# Minibinder mutations against acyl-[acyl-carrier-protein]--UDP-N-acetylglucosamine O-acyltransferase

The target is a bacterial acyl-[acyl-carrier-protein]--UDP-N-acetylglucosamine O-acyltransferase.

Target sequence: MIDERAIIHPSAKIAEGVSIGPGTLIGADVEIDEGTWIGPYVVIQGPTKIGKNNKIFQFASVGDEPQDITYKGEPTRLEIGDNNIIREYCMISRGTVKGGGVTRIGNGNYLMAYAHIGHDCMIGNHTIMVNHAALSGHVTINDFATIGPYAAIHQFCHVGAYAFIARATYVSKDVLPYVMIAGHMTSACGINTVGLKRRGFSSATIDHLRRAYKIIFRKGLTVQQAVSELELMQHDCPEVLPMIDALNQSTRGIVR

Starting minibinder sequence: GIIQKIYDAVKKYLEKKAKSKEEWEDKLDESIDLLDKAGISDDHLMSFQENLSIINAERFAGEN

A model of the two together, with the target as the first chain:
């Protein structure tokens, strides 16, 4: 049900089964797919595409201009997948031309109140961004990662799948999958054991990932040597592959 | 409550027994595994791991 007090640009494409609350503004070139619920006093600007069955709470700002002083009004995009929860006062910017034109959020993510998604971010699936988590521009957050409250991720950083960034942590380098990051001077502090357990990882798999962590962080190996040892484990523990990929692909170095 | 007393005991154990960041990680892993088997909820275990990892990082910050 679309409230009569919502203001919807004629070019917006709103699918059947979408709900929109009073006072919400939907700008030009916005597409919203079936079953998405949009609360009151939300502002959605385009070009933006929003998938199915999302929940977008009051006072969220979705799809506005990148916070980049070089932005010249280009029709860059925001793409949001399905089944996301976007809580109050979240800010999600469109992309920039120099960043590839798009900010992208996948499926099943929970963005808590005041989360900040900078331009050109790539957020995967089933991530959790806790209150006041802030991503600078061009940040990648991989599947199942958790960004703690008041944590901030420096631009261009990649946060690996299933990583856990503790509250109030400032991250300025890439984070390997599965790793717990914490502290004022920011360091790796083991793997995200409880988060992995909650997501169905067996005790045997978690023990293998602990060994992988030790290979990477405790043996004084080069990246190439560590990767070679992880490759030996891969037969019995394919879950190490994301760690191997992150090590091979990192250009900023990893948080240690 | 009982949960806070358990946390305090683990923290005290780690502060007394772990002499390095690596020992803290290992002893924390062991403690989490034991508490899980003893039926401590995942919410409490996550809180324990996060809090004690923050302390580890801060306690050994100059040794990285």
């Amino acid at each position: 049900m679309i409230d009569e007090r919502a203001i919807i640009h004629p070019s917006a494409k709103i699918a059947e089964g979408v709900s929109i609350g009073p006072g919400t503004l939907i700008g030009a070139d916005v597409e919203i797919d079936e079953g998405t619920w949009i609360g009151p006093y939300v502002v959605i600007q385009g070009p933006t595409k929003i998938g199915k069955n999302n929940k977008i709470f009051q006072f969220a700002s979705v799809g506005d201009e990148p916070q980049d002083i070089t932005y010249k009004g280009e029709p860059t995009r925001l793409e949001i997948g399905d089944n996301n929860i976007i809580r109050e006062y979240c800010m999600i910017s469109r992309g920039t031309v120099k960043g590839g034109g798009v900010t992208r959020i996948g499926n099943g993510n929970y963005l808590m109140a005041y989360a900040h998604i900078g331009h050109d971010c790539m957020i995967g699936n089933h991530t959790i961004m806790v209150n006041h988590a802030a991503l600078s521009g061009h940040v990648t957050i991989n599947d199942f990662a958790t960004i703690g409250p008041y944590a901030a991720i420096h631009q261009f950083c990649h946060v690996g799948a299933y990583a856990f960034i503790a509250r109030a942590t400032y991250v300025s380098k890439d984070v390997l999958p599965y790793v717990m990051i914490a502290g004022h001077m920011t360091s790796a502090c083991g793997i995200n054991t409880v988060g992995l357990k909650r997501r169905g990882f067996s005790s045997a798999t978690i023990d293998h990932l602990r060994r992988a962590y030790k290979i990477i962080f405790r043996k004084g190996l080069t990246v190439q040597q560590a990767v070679s040892e992880l490759e030996l484990m891969q037969h019995d523990c394919p879950e190490v592959l994301p760690m191997i990929d992150a090590l091979n692909q990192s250009t900023r170095g990893i948080v240690r | 409550g009982i949960i806070q007393k358990i946390y305090d005991a683990v923290k005290k154990y780690l502060e007394k027994k772990a002499k390095s960041k690596e020992e803290w990680e290992d002893k924390l892993d062991e403690s989490i595994d034991l508490l899980d088997k003893a039926g401590i909820s995942d919410d409490h275990l996550m809180s324990f791991q996060e809090n004690l990892s923050i302390i580890n990082a801060e306690r050994f910050a100059g040794e990285n």

However plausible they look, all structures and binding effects here are computed, not measured.

## D42F

The binder mutation D42F, in helix 3, is predicted to boost binding. The aspartate forms a salt bridge with target K197 and lies against R198, whereas the phenylalanine rests on both. Helix 2 also picks up contacts: binder E25 with target G190, binder D29 with target T193, and binder I32 with target V194. Lysine and arginine have long hydrocarbon stems, and covering them with a ring may be worth more than the lost charge pair. D42F joins the parent sequence, the best design so far.

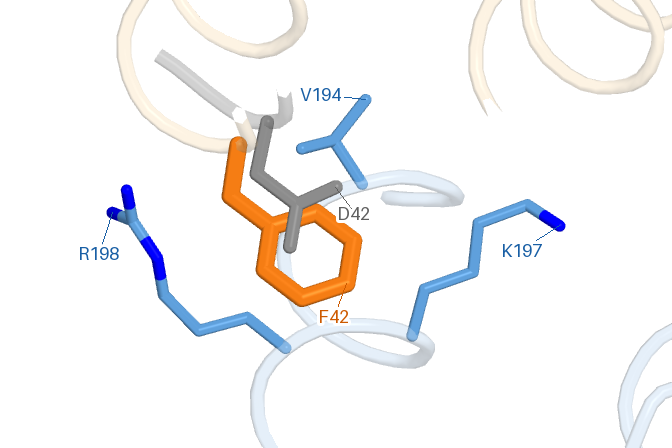
Binder D42F beside target V194, K197 and R198, with the old side chain in gray, the new one in orange and target residues in blue. Each close-up shows one of several predicted models, with close polar atoms joined by dashes; only those that persist from model to model count as bonds in the text.

## E50W

With E50W, also in helix 3, the modelled interaction gets much weaker. Binder E50 sits against target F164 and A166 and holds R167 through both a salt bridge and a hydrogen bond to its backbone. The variant cannot be placed reliably on the target, so its contacts are unknown. Tryptophan lacks the charge and may be too bulky for the site. The parent sequence keeps E50.

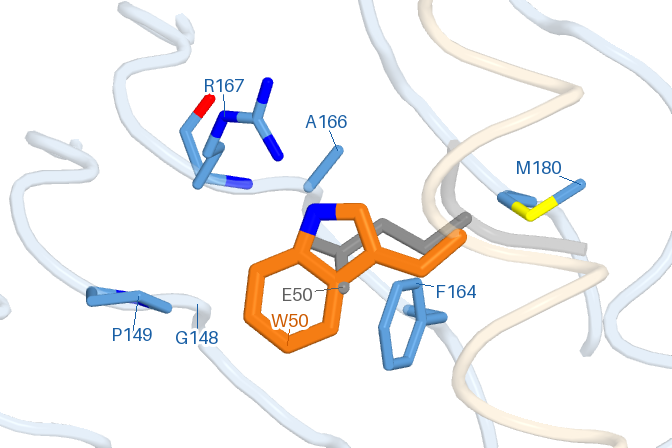
Binder E50W among target residues including F164, A166, R167 and M180.

## E58L

The E58L variant is a far poorer predicted binder. Late in helix 3, binder E58 leans on target H184 and hydrogen-bonds to both its backbone and its side chain. No dependable bound structure emerges with leucine. Its side chain cannot form hydrogen bonds, which suggests that this end of the helix needs a polar attachment. The mutation is dropped.

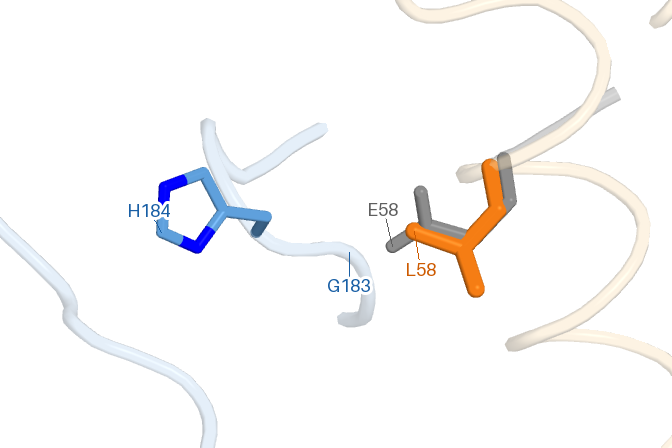
Binder E58L next to target G183 and H184.

## N51D

N51D is expected to hurt binding. In helix 3, binder N51 hydrogen-bonds to target R167, and the aspartate turns this into a salt bridge. That looks favorable, so the contacts alone do not explain the result. One possibility is that R167 is already paired with binder E50, and a second acid adds more repulsion and desolvation cost than attraction. N51 stays.

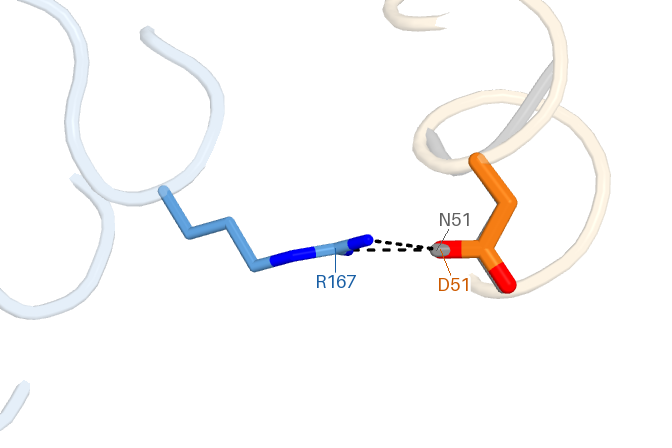
Binder N51D with target R167.

## E22N

The variant carrying E22N in helix 2 is predicted to bind more tightly. Binder E22 lies against target R218 and hydrogen-bonds to it through its own backbone, without forming a salt bridge. Asparagine keeps the packing and makes a hydrogen bond with its side chain. The shorter residue may be better placed to meet the arginine in this design. E22N is carried forward.

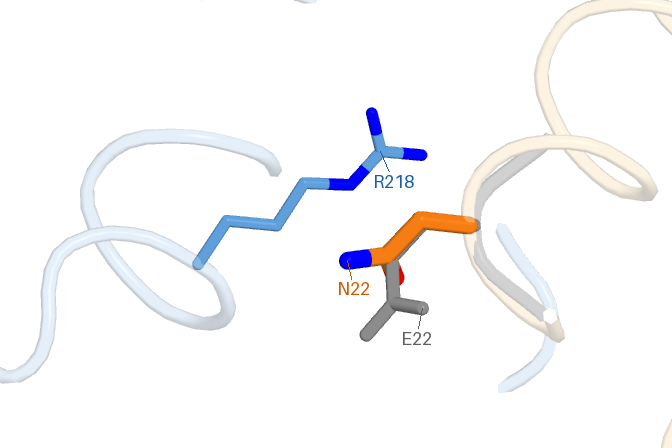
Binder E22N with target R218.

## N22D

Changing the same position again, with N22D, makes the modelled interaction stronger. Aspartate has nearly the shape of asparagine and still touches target R218, but it forms salt bridges with both R218 and K214. Nearby, binder K21 gains a hydrogen bond to target S187, and binder D26 pairs with target K214. Binder D33 loses its salt bridge to target R210, and binder Q49 loses contact with target M180 and I191. The added charge beside two basic residues plausibly outweighs these losses. D22 enters the parent sequence.

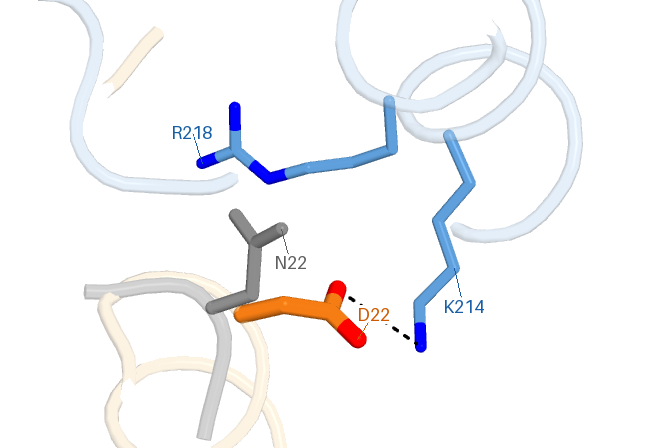
Binder N22D beside target K214 and R218.

## M46E

M46E leaves predicted binding about the same. The methionine, in binder helix 3, touches target F164 and V194. Glutamate keeps F164 and exchanges V194 for a salt bridge with target R198. Binder F42 gains contacts with target V194 and R198, while hydrogen bonds from binder K21 to target S187 and from binder Q49 to target N192 disappear. Gains and losses appear to cancel, and the parent sequence is unchanged.

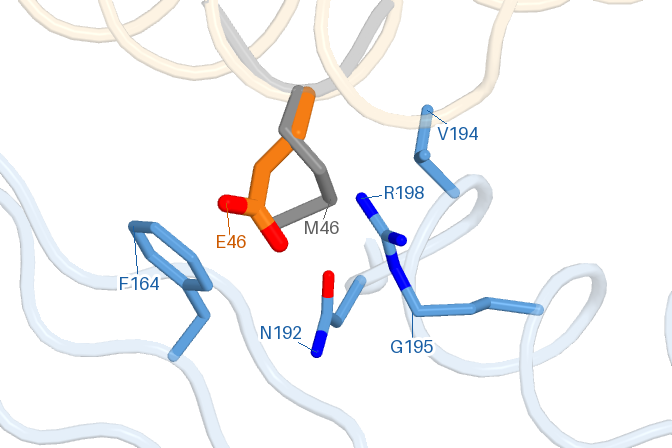
Binder M46E among target residues including F164, V194 and R198.

## K12E, K17N, K27L and M46E

Together, K12E, K17N, K27L and M46E give a better predicted binder. Binder E46 again touches target F164 and pairs with R198, and binder F42 again settles against target V194. Binder D33 regains its salt bridge to target R210, although binder D26 loses the one to target K214.

Binder positions 12 and 17 in helix 1 and 27 in helix 2 make no lasting target contact before or after. Removing these lysines makes the binder more negative, which may suit so basic a site, or the changes may steady its fold. M46E alone is neutral, and no single mutation can be credited. All four are carried forward.

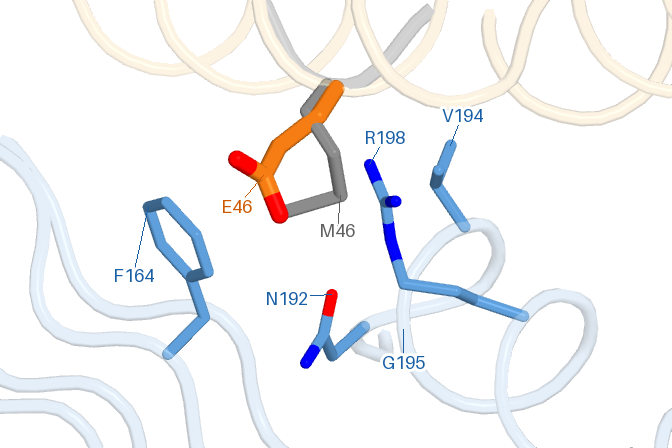
Binder M46E, one of this variant's four mutations, near target F164, V194 and R198.

## I32M, F42I, E46L and E50P

Combining I32M, F42I, E46L and E50P is predicted to diminish binding sharply. In the parent sequence, I32 in helix 2 and F42 in helix 3 both cover target V194, while binder E46 and E50 pair with target R198 and R167, respectively. The model finds no trustworthy placement for the variant. Two acids are removed, and proline is likely to distort helix 3, but the harm cannot be assigned to any one mutation. None is kept.

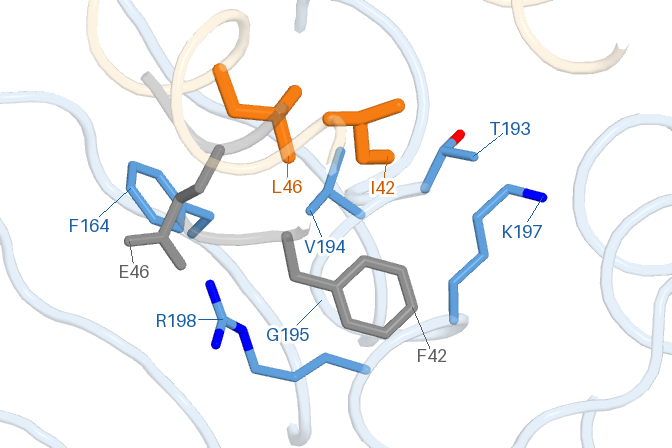
Binder E46L and F42I, overlaid on the parent's pose, near target F164, V194, K197 and R198.

## S53M

The S53M variant is predicted to bind more weakly. Binder S53, in helix 3, touches target M180, and methionine reaches C189 as well. However, binder E25 loses its hydrogen bond to the backbone of target G190, binder F42 leaves target V194, and binder E46 no longer pairs with target R198. The larger side chain may push the surrounding interface out of position. Serine is retained.

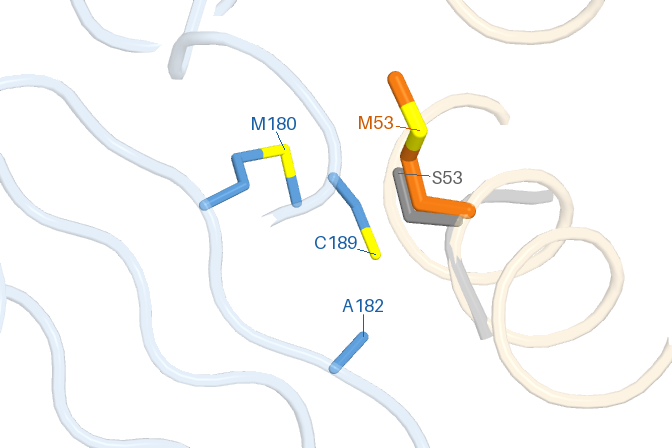
Binder S53M beside target M180, A182 and C189.

## D22E

D22E, which restores the starting residue, makes no clear difference to the modelled interaction. Both binder residues lie against target R218 and hydrogen-bond to it through their backbone. Glutamate gives up the salt bridge, and binder E25 loses its hydrogen bond to target G190. The earlier preference for a shorter residue does not recur, and the contacts do not show why; it may depend on the rest of the sequence. The parent sequence keeps D22.

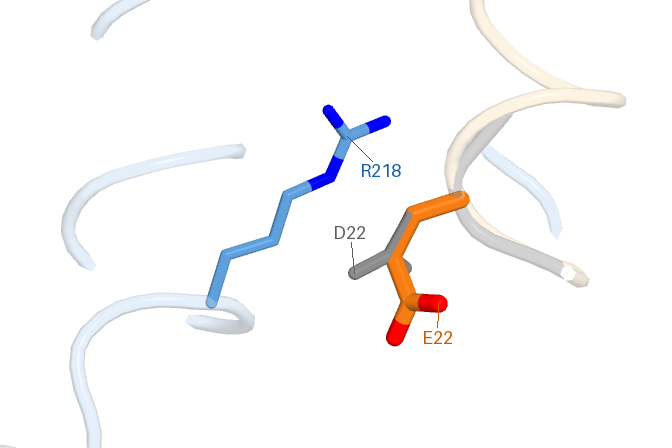
Binder D22E with target R218.

## Q49W

Q49W, in the middle of helix 3, yields a poorer predicted binder. Binder Q49 fits against target M180, N192 and V194, hydrogen-bonding to N192 and to the backbone of T193 and V194. Tryptophan keeps the packing and adds target F164, but makes none of those hydrogen bonds. Binder E25 also separates from target G190, and binder F42 from target V194. Extra nonpolar surface seems a poor substitute for a well-placed amide, and Q49 stays.

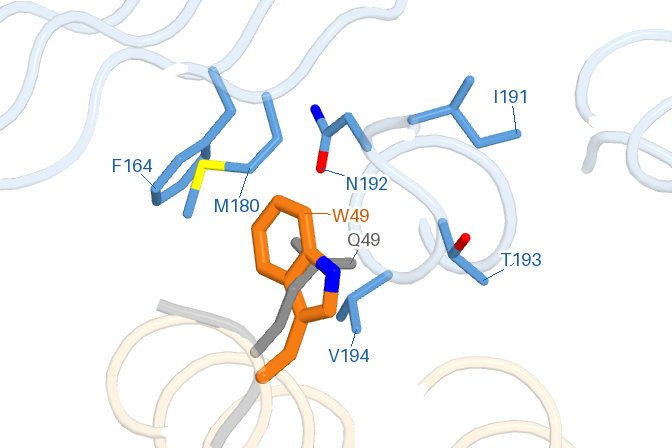
Binder Q49W among target residues including F164, M180, N192, T193 and V194.

## E58S

E58S is expected to hurt binding badly. Where binder E58 hydrogen-bonds to target H184, serine makes no persistent contact. Binder A57 loses target A182, and binder Q49 trades its hydrogen bonds with target N192 and T193 for one with the backbone of I191. Polarity alone is apparently insufficient at position 58, perhaps because serine is too short and carries no charge. The mutation is not kept.

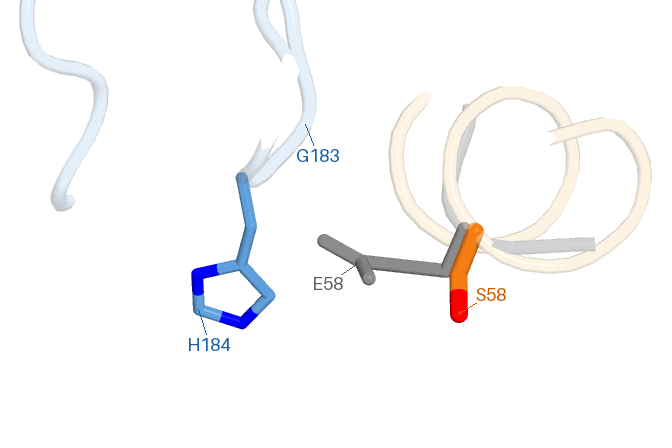
Binder E58S next to target G183 and H184.

## E58D

With E58D, the modelled interaction gets stronger. Binder D58 keeps the hydrogen bond to the backbone of target H184, while giving up the packing and the bond to the histidine side chain. Taken with leucine and serine, this suggests that what matters is a carboxylate able to reach that backbone. The contacts do not explain the advantage over glutamate, though a shorter side chain has less flexibility to lose on binding. E58D joins the parent sequence.

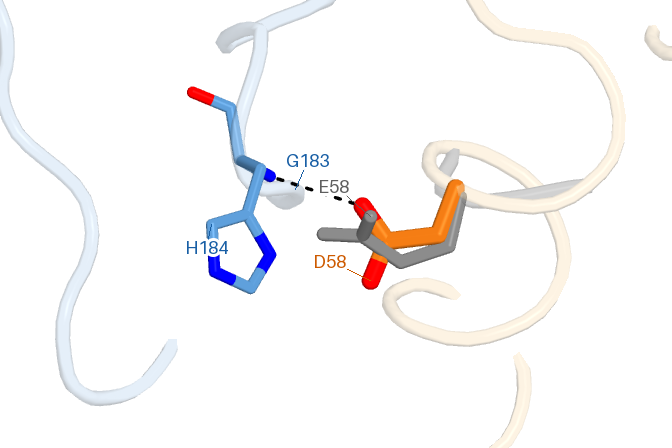
Binder E58D next to target G183 and H184.

## F42Y

The F42Y variant is predicted to bind about as tightly as the parent sequence. Like phenylalanine, binder Y42 rests on target V194, K197 and R198 and hydrogen-bonds to R198 through its backbone. Elsewhere, binder D58 gains packing against target H184. The ring appears to do the work, with the hydroxyl adding little. F42 is retained.

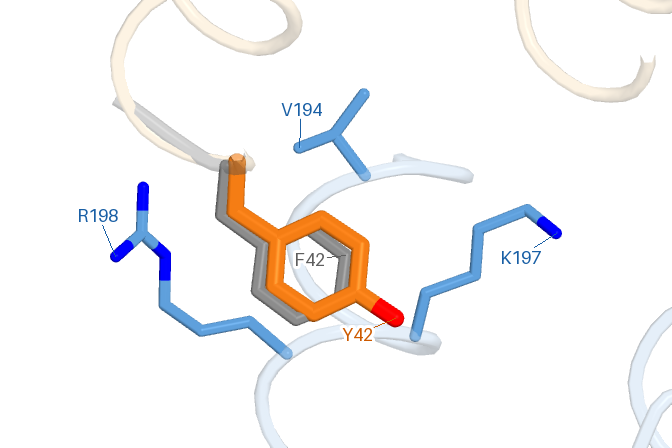
Binder F42Y beside target V194, K197 and R198.

## K12E, K17N, E22D, K27L, D42F, M46E and E58D together

The best design overall carries these seven mutations and is a far better predicted binder than the starting sequence. Its interface is modelled with confidence.

Final sequence: GIIQKIYDAVKEYLEKNAKSKDEWEDLLDESIDLLDKAGISFDHLESFQENLSIINADRFAGEN

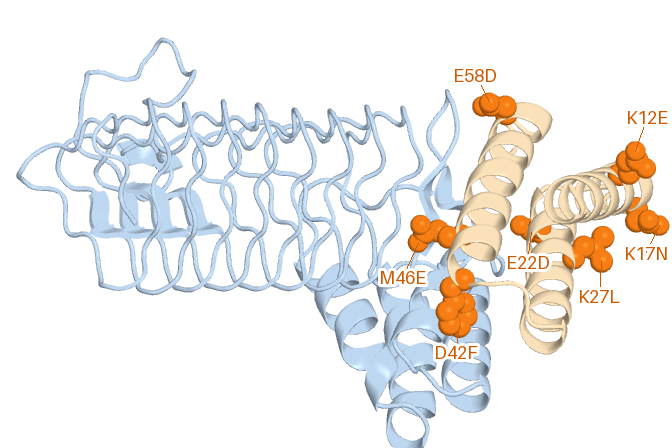
The whole final complex, with the target in pale blue, the binder in pale orange and side chains that differ from the start as orange spheres.

## What this target wants from a binder

The predictions favor an acidic face on helix 2, opposite the target's lysines and arginines. Binder D22, E25 and D26 pair with target R218, binder D29 and D33 with target R210, and binder D33 and D36 with target K197. Position 22 accepts either acid in the later background.

Around target V194, they favor nonpolar side chains: binder I32, L45 and an aromatic ring at 42, which also lies over target K197 and R198. Next to this patch, binder D43 and E46 pair with target R198, although methionine at 46 does about as well in a direct comparison.

Further along helix 3, the preferred residues make specific polar contacts. Binder Q49 bonds with target N192, T193 and V194, binder E50 and a neutral N51 engage target R167, and an acid at binder position 58, preferably aspartate, reaches the backbone of target H184.

The predictions disfavor tryptophan at binder positions 49 or 50, aspartate at 51, methionine in place of the small serine at 53, and leucine or serine at 58. Proline within helix 3 is probably also best avoided, though it appears only alongside other mutations. An added contact or salt bridge is not expected to help automatically, particularly when it displaces hydrogen bonds to the target's backbone.